User: The target is a YbjN domain-containing protein from Myxococcota, and the sequence may be only one domain of it. The binder is a 63-residue minibinder.
Target sequence: MRRRGASFPADPGQGTLAHEHPTMSSSVETVEMMLLRSEAAHDLLAHGTWVVELDNARRSKIVVKVDDPIVLFSVPLGVMREDLEDREGLFRALLEFNFDLMHAAYSLHGQRVMLSGALETENLDENEFRAVMDDIAMALDQHLDTLTRWQLGAAAATPEA
Starting binder sequence: LFRRKEYTDEEVRELINILRNRLKRMIAEGASREALEDVVQVFIVEYLSVPDEEIEELIKELL

Predicted starting complex, target first:
Amino acid sequence: MRRRGASFPADPGQGTLAHEHPTMSSSVETVEMMLLRSEAAHDLLAHGTWVVELDNARRSKIVVKVDDPIVLFSVPLGVMREDLEDREGLFRALLEFNFDLMHAAYSLHGQRVMLSGALETENLDENEFRAVMDDIAMALDQHLDTLTRWQLGAAAATPEA
Amino acid sequence: LFRRKEYTDEEVRELINILRNRLKRMIAEGASREALEDVVQVFIVEYLSVPDEEIEELIKELL
């Protein structure tokens, strides 16, 4: 299916200085360029928000979102059930996994386990952008098998079982 | 930096209805399960304070 996504905003007028124009779109355009140059498959799901497929063994899907002055890389890993056994073991594992990470961290939001990283959009560097994605990719390949002990790591809906 | 945004019960209902309608349109248009899951993943990240039970019930309903 061919899309018609090449529309530009209507020209607001003359005398546009470079810094006036980039303010509206420069972070989103910069991140889109970084995704293109990384050659990672990605889909735009909303303005400034993409799902990106990592080039790891699991072909993991992550969310990249521009929320100036930050670009956020996020992976929701599931929800801790209230009847979860060995909650202390889970928290210990997450903390030990964080020691292995350079650019991302596991965290909790309510009962949801998240893996995330963030960069400033100002002067965003391709090497830093790639480093965050690589860290998350490595983490998912190395850690998800262990997290299945607590029924975490599934992307979304449960298949037919 | 994570931001916590709390929602009233009415706001949660509205957000869940938005997700439901988007997923239903995608299903009617023949979207793959993978495409549906991508939309759910983005919704979770975008609206972190929506109760997980609401999202899981919707997934069971439609997926």
């Amino acid at each position: 299916m061919r899309r018609r996504g090449a529309s530009f905003p209507a020209d607001p007028g003359q005398g546009t200085l470079a810094h006036e124009h980039p303010t509206m779109s420069s972070s989103v355009e910069t991140v889109e360029m970084m995704l293109l140059r990384s050659e990672a498959a990605h889909d735009l799901l909303a303005h400034g928000t993409w799902v990106v497929e990592l080039d790891n063994a699991r072909r993991s899907k992550i969310v990249v979102k521009v929320d100036d002055p930050i670009v956020l890389f996020s992976v929701p890993l599931g929800v801790m059930r209230e009847d979860l056994e060995d909650r202390e073991g889970l928290f210990r594992a997450l903390l030990e996994f964080n020691f292995d990470l350079m650019h991302a961290a596991y965290s909790l939001h309510g009962q949801r386990v998240m893996l995330s990283g963030a960069l400033e959009t100002e002067n965003l560097d391709e090497n830093e952008f790639r480093a965050v994605m690589d860290d998350i990719a490595m983490a998912l390949d190395q850690h998800l098998d262990t997290l299945t002990r607590w029924q975490l790591g599934a992307a979304a809906a449960t298949p037919e079982a | 930096l994570f931001r916590r945004k709390e929602y009233t019960d009415e706001e949660v209902r509205e957000l869940i209805n938005i997700l439901r309608n988007r997923l239903k349109r995608m299903i009617a248009e023949g979207a793959s399960r993978e495409a549906l899951e991508d939309v759910v993943q983005v919704f979770i990240v975008e609206y972190l304070s929506v109760p997980d039970e609401e999202i899981e019930e919707l997934i069971k309903e439609l997926l």
Which part of the target does the binder cover, and how does it hold on?

Advisor: It covers a patch of the target's strands, with nearby loops at the edge. The patch mixes nonpolar residues (Leu45, Val51, Val63, Pro76, Met114) with charged ones (Asp43, Lys61, Lys65, Asp67, Arg112). The binder's second helix supplies most of the contact. Its Val42, Ile44 and Val45 cover nonpolar target residues, while its Glu34 and Asp38 form salt bridges with target Lys61, and its Glu46 with target Lys65. Elsewhere, binder Arg3 pairs with target Asp67 and binder Asp52 with target Arg112. Both the structures and the rankings here are computed by a model, not measured, so whether any of these designs really binds is unknown.

User: Take Asp52Trp first. What does that position do?

Advisor: Asp52 sits near the start of the binder's third helix, where it touches target Val79 and forms the salt bridge with target Arg112. The mutation is predicted to be tolerated: the design ranks about level with the starting one, which remains the baseline. Trp52 keeps the contact with Val79 but loses the salt bridge, and the pose shifts, with binder Leu1 now reaching target Leu72. Perhaps these small gains offset the lost charge pair.

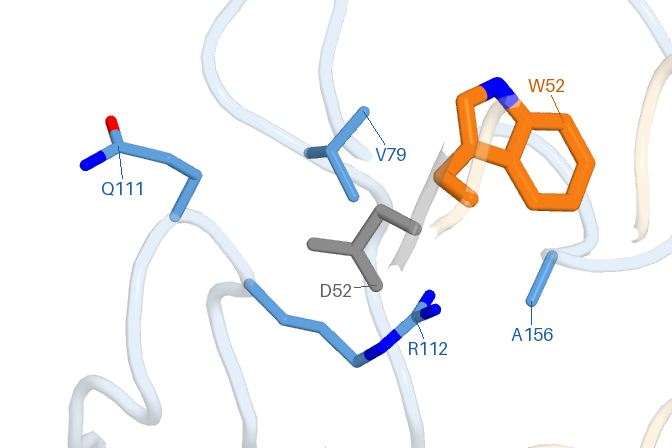
Asp52Trp, with the old side chain in gray, the new one in orange and target residues Val79, Gln111, Arg112 and Ala156 in blue. In every panel, a dashed line is a polar contact in that particular model; the discussion ignores those that don't recur across predictions.

User: What about Val42Ile, in the middle of the second helix?

Advisor: In the baseline, binder Val42 lies against target Leu45, Thr49 and Val63. The mutation adds a single carbon, and it is expected to reduce affinity; the baseline stands. Ile42 keeps all three contacts and adds target Val51, yet the pose moves and binder Leu48 loses its backbone hydrogen bond to target His109. A likely reading is that this spot is already well filled, so even a little extra bulk pushes the binder out of place.

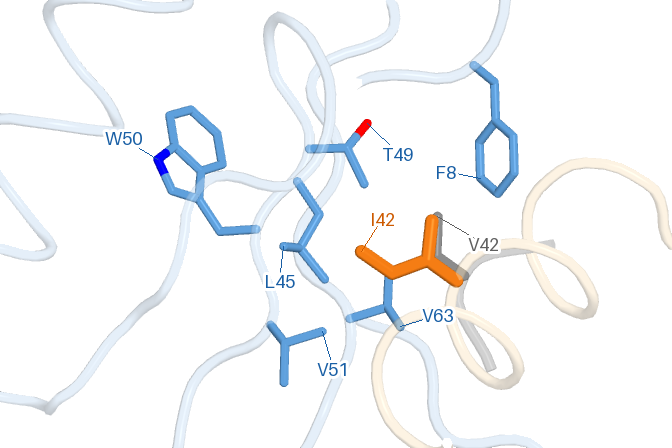
Val42Ile beside target residues Leu45, Thr49, Val51 and Val63.

User: Further along that helix, how does Glu46Phe do?

Advisor: Binder Glu46 rests against target Lys65 and forms a salt bridge with it. Replacing it with Phe is predicted to be severely damaging: the design ranks far below the baseline, which is kept. The model no longer settles on a reliable pose, so there are no new contacts to interpret. Phe carries no charge to pair with Lys65, which probably contributes, though that alone may not account for so large a drop.

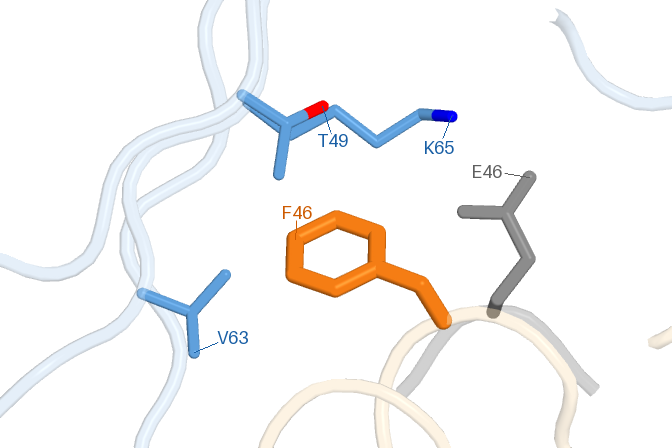
Glu46Phe near target residues Thr49, Val63 and Lys65.

User: And Glu46Lys, which keeps a charge there but reverses it?

Advisor: The starting point is the same salt bridge between binder Glu46 and target Lys65. This design also ranks lower than the baseline, which doesn't change. Lys46 drops the Lys65 contact and lies against target Ala46 instead, in a shifted pose. Several other binder residues find new neighbors, including Gln41 with target Ala155, but these don't make up the difference. Two positive charges repel, which would explain why the new lysine turns away from Lys65.

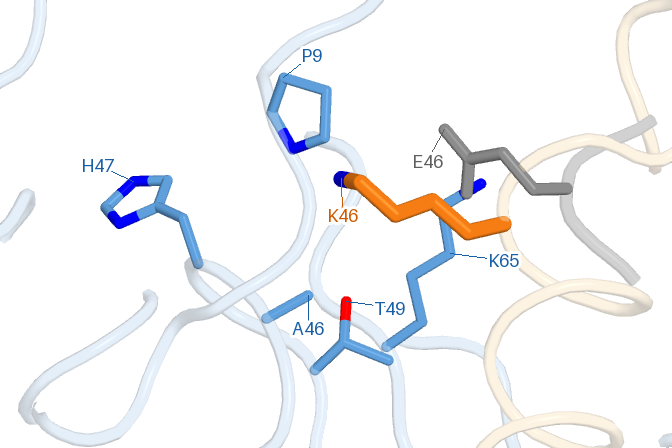
Glu46Lys with target residues Pro9, Ala46, His47, Thr49 and Lys65.

User: Now Gln41Met. What is Gln41 doing beforehand?

Advisor: Binder Gln41, also on the second helix, makes a side-chain hydrogen bond to the backbone of target Lys61 and touches target Val63 and Pro76. The mutation is predicted to be advantageous, and the design carrying Met41 becomes the new baseline. Met41 gives up the hydrogen bond but lies against target Val51, Lys61, Val63 and Pro76. The pose shifts too, bringing binder Glu37 up to target Ala157. The likely gain is that a flexible, nonpolar side chain suits these largely nonpolar neighbors better than a polar amide.

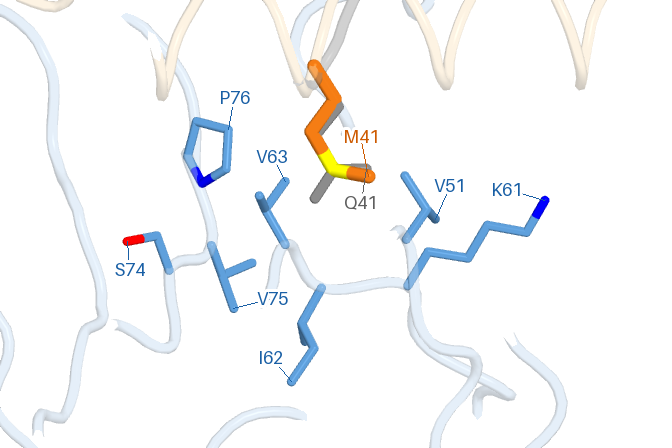
Gln41Met against target residues Val51, Lys61, Val63 and Pro76.

User: With Met41 in place, what does Leu63Met do at the very end of the chain?

Advisor: Binder Leu63 only grazes target Ala157. The mutation changes little in the prediction, and the design ranks level with the baseline, which is retained. Met63 makes the same faint contact. Swapping one nonpolar side chain for another at the edge of the interface probably gives the model little to distinguish.

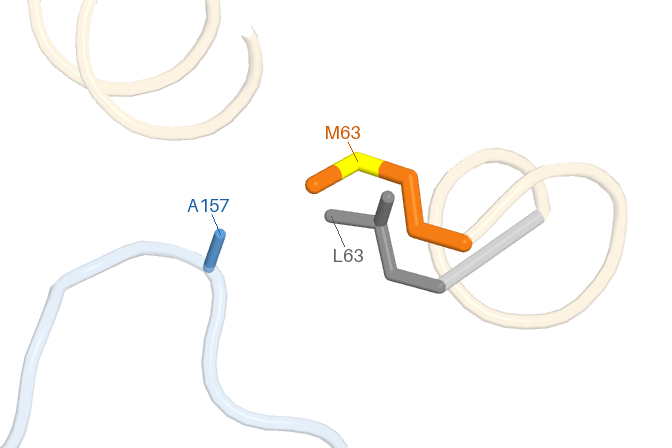
Leu63Met near target residue Ala157.

User: Back to position 52, this time with Asp52Pro?

Advisor: Asp52 is still the residue that touches target Val79 and pairs with target Arg112. Here the mutation is expected to enhance affinity, and Pro52 joins Met41 in the new baseline. The salt bridge is gone, but Pro52 sits against both Val79 and Arg112. Trp52 also lost the salt bridge without a drop in rank, so that charge pair seems dispensable in the predictions. A compact nonpolar side chain may simply fit this spot better than a bulky one, although the two were tried on different baselines.

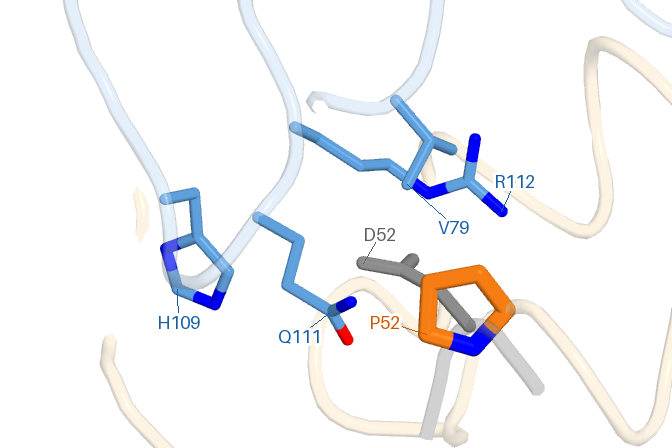
Asp52Pro beside target residues Val79, His109, Gln111 and Arg112.

User: Next is the first residue, Leu1Phe. Does it touch the target?

Advisor: Only lightly: binder Leu1 brushes target Leu72. The mutation is predicted to be neutral, so the baseline carries on unchanged. Phe1 does make fuller contact, with target Ile70, Leu72 and Ala118. That added nonpolar contact doesn't lift the ranking, perhaps because a chain end is loosely held and counts for little.

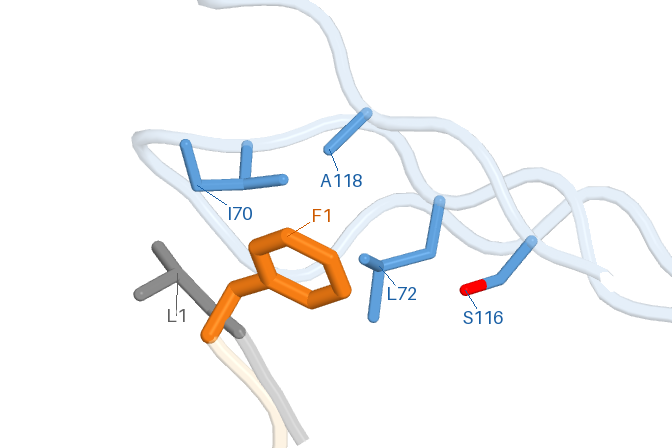
Leu1Phe with target residues Ile70, Leu72, Ser116 and Ala118.

User: What if the same residue turns polar, as in Leu1Asn?

Advisor: The light touch on target Leu72 is all there is to lose, and it is lost: Asn1 has no lasting contact with the target. Even so, the design holds its rank beside the baseline, which stays. Binder Ile59 picks up a contact with target Pro159. The interface apparently doesn't depend on the first residue.

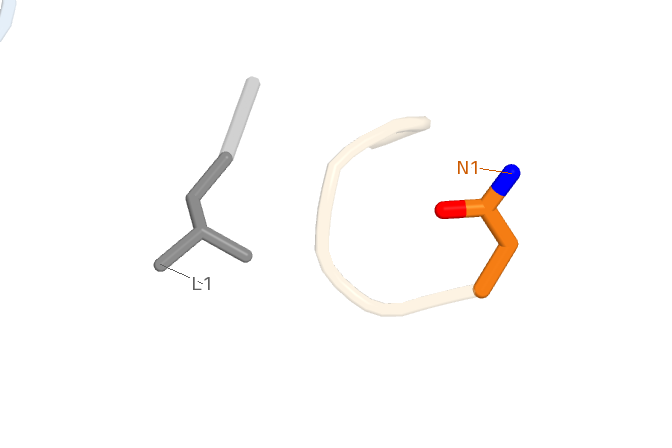
Leu1Asn, with the old binder laid onto the new pose and no target residue close enough to be drawn.

User: Arg4Gln is in the same stretch. What changes?

Advisor: Binder Arg4 lay against target His109 in the starting design, but in the current baseline it has no lasting contact. The mutation is predicted to be tolerated, with no meaningful shift in rank, and the baseline is kept. Gln4 both touches His109 and hydrogen-bonds to it. The contacts don't say why this new bond earns nothing.

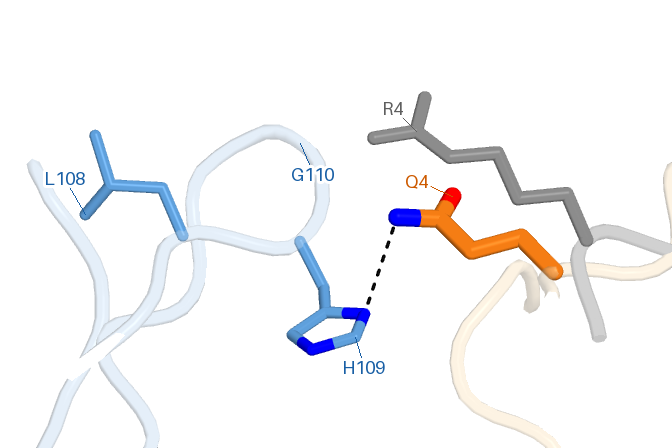
Arg4Gln near target residues Leu108, His109 and Gly110.

User: Ile44Trp puts a much larger side chain on the second helix. How does it fare?

Advisor: Binder Ile44 sits against target Pro76, Arg112 and Ala156. The larger residue is predicted to be damaging; the design ranks below the baseline, which remains in force. Trp44 reaches more of the target, including Gly78, Met114 and Ala155, and backbone hydrogen bonds to Arg112 appear at binder positions 44, 47 and 48. So the contact list alone doesn't explain the loss. The pose does shift, and one possibility is that the bulky ring forces the helix away from a better fit.

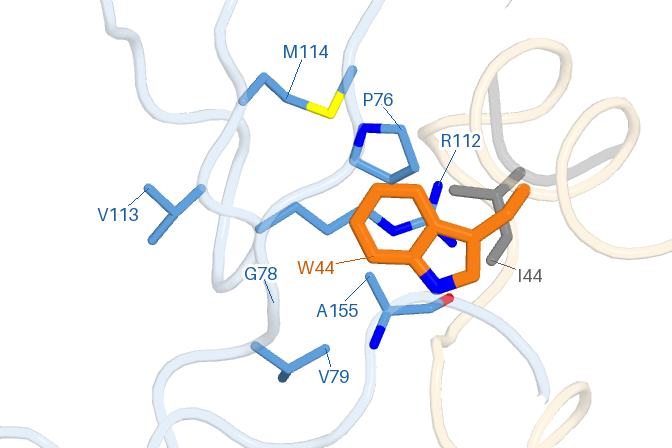
Ile44Trp among target residues Pro76, Gly78, Arg112, Met114 and Ala155.

User: And Leu1Gln, at the first position?

Advisor: Again, binder Leu1 offers only its slight touch on target Leu72. Gln1 leaves the predicted ranking essentially where it was, and the baseline is not replaced. The new side chain has no steady partner on the target. Since Phe, Asn and Gln all rank alike here, size and polarity both seem to matter little at this position.

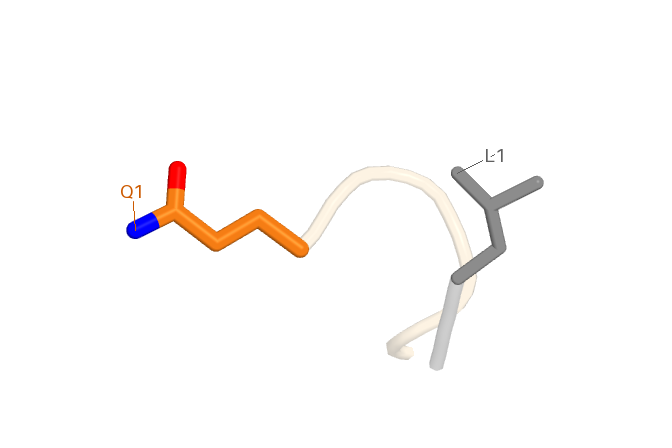
Leu1Gln, with the old binder laid onto the new pose and no target residue close enough to be drawn.

User: Then Phe2Ile, one residue along?

Advisor: Binder Phe2 has a marginal contact with target Leu72. The mutation is predicted to be neutral, and the baseline holds. Ile2 rests against target Ile70 instead. One nonpolar side chain replaces another at the edge of the site, which probably explains the small effect.

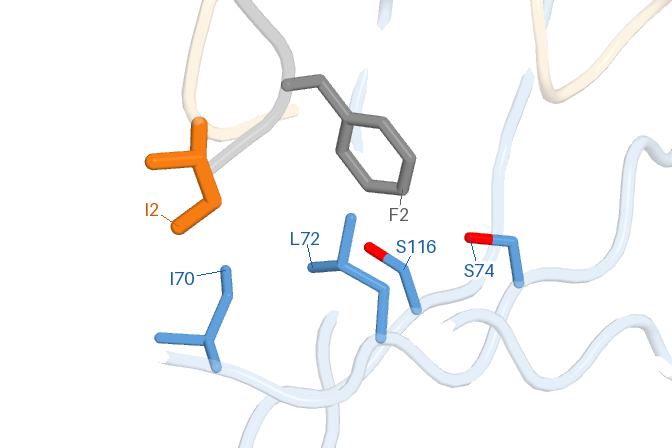
Phe2Ile with target residues Ile70, Leu72, Ser74 and Ser116.

User: What of Glu37Asp, which keeps the charge but shortens the side chain?

Advisor: Binder Glu37, on the second helix, makes only a passing contact with target Thr158. The design ranks on a par with the baseline, so nothing is carried forward. Asp37 has a similarly faint contact, now with target Ala156. With the charge kept and so little contact at stake, a flat result is unsurprising.

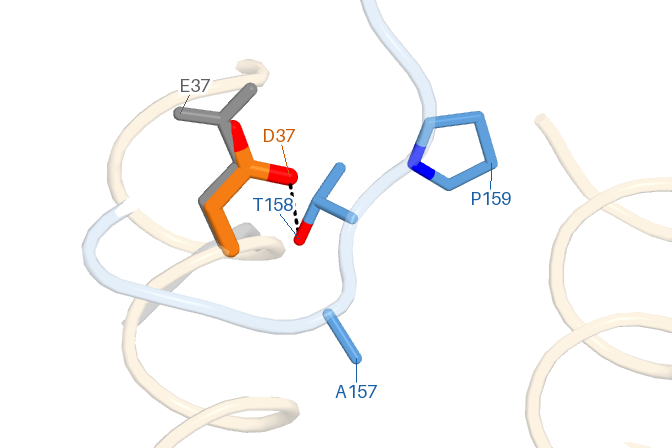
Glu37Asp near target residues Ala157, Thr158 and Pro159.

User: Val40Ala also trims a side chain on that helix. What happens?

Advisor: Binder Val40 has just a slight contact with target Ala156. Yet the mutation is expected to reduce affinity, and the baseline is left as it was. Ala40 no longer reaches the target, and binder Arg22 loses its hydrogen bond to the backbone of target Leu45. The smaller side chain gives up nonpolar surface, which may loosen the fit, but the contacts don't show how this connects to Arg22.

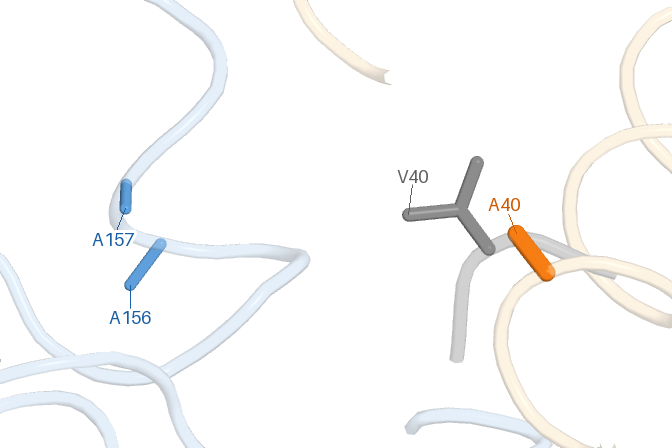
Val40Ala beside target residues Ala156 and Ala157.

User: Glu46Asp returns to the residue facing Lys65. Is the shorter acid enough?

Advisor: Binder Glu46 holds its salt bridge with target Lys65 in the baseline. Asp46 is predicted to be tolerated, ranking about the same, so the baseline stays put. The new residue forms the same salt bridge. Set beside the losses with Phe and Lys, this suggests that the negative charge matters more here than the exact length of the side chain.

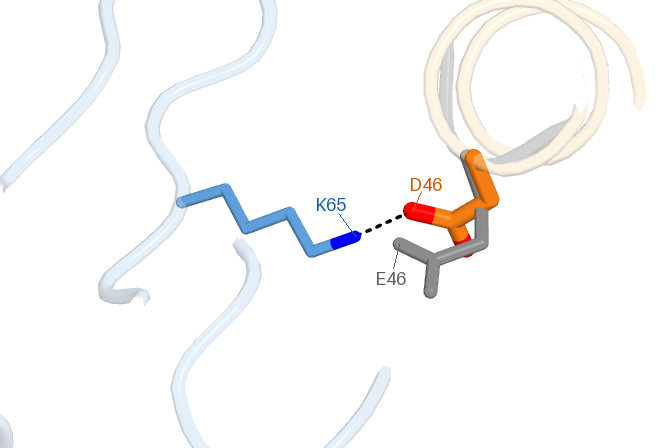
Glu46Asp facing target residue Lys65.

User: And Leu48Ile, in the loop after the second helix?

Advisor: Binder Leu48 lies against target His109 and Met114. The mutation makes no clear difference to the predicted ranking, and the baseline is unchanged. Ile48 keeps both contacts, while binder Leu1 and Phe2 gain light ones with Ala118 and Met114 of the target. The two side chains are equally large and both nonpolar, which fits the even result.

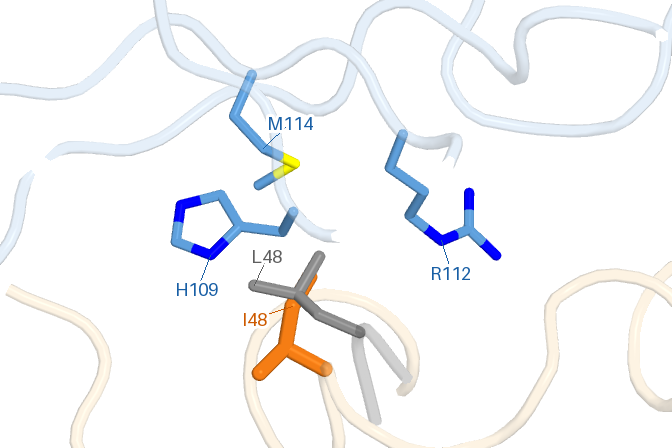
Leu48Ile against target residues His109, Arg112 and Met114.

User: Which design comes out on top?

Advisor: The baseline carrying Gln41Met and Asp52Pro, which ranks far higher than the starting design in the predictions.
Final binder sequence: LFRRKEYTDEEVRELINILRNRLKRMIAEGASREALEDVVMVFIVEYLSVPPEEIEELIKELL

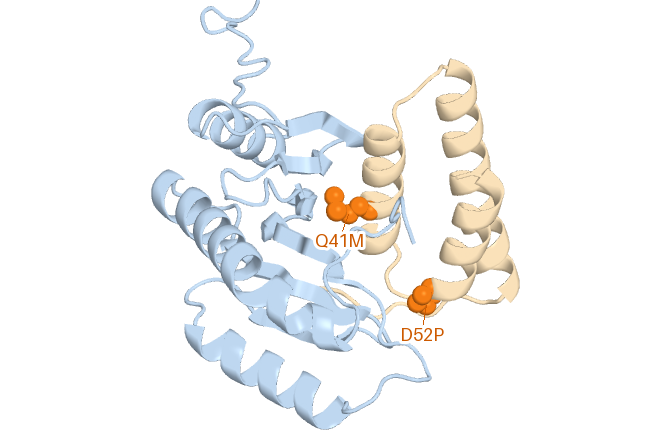
The whole final complex, with the target in pale blue, the binder in pale orange and the side chains that differ from the start as orange spheres.

User: So what does this target want from a binder?

Advisor: The predictions favor a second helix that is nonpolar where it faces the target's nonpolar strand residues and acidic where it meets the lysines. Position 41 wants a flexible nonpolar side chain such as Met, over target Val51, Lys61, Val63 and Pro76. Position 42 wants Val, since even Ile ranks lower, and position 44 favors Ile over bulky Trp. Val45 covers target Val63, Ser74 and Pro76, but no substitution tests it. Val40 is worth keeping at full size, despite its slight contact.

Position 46 needs a negative charge opposite target Lys65: Glu and Asp rank alike, while Lys and Phe rank lower. Asp38 with target Lys61, and Arg3 with target Asp67, are salt bridges that persist in the final design, though neither is tested by mutation. At position 52, compact, nonpolar Pro is favored, and the original salt bridge to target Arg112 appears dispensable. Position 48 accepts either Leu or Ile.

The changes tried at positions 1, 2, 4, 37 and 63 hardly move the ranking, so they offer freedom rather than leverage. The main things to avoid are extra bulk at positions 42 and 44, and losing the acid at 46. More contacts don't guarantee a better rank: Ile42 and Trp44 both touch more of the target and are still predicted to be worse.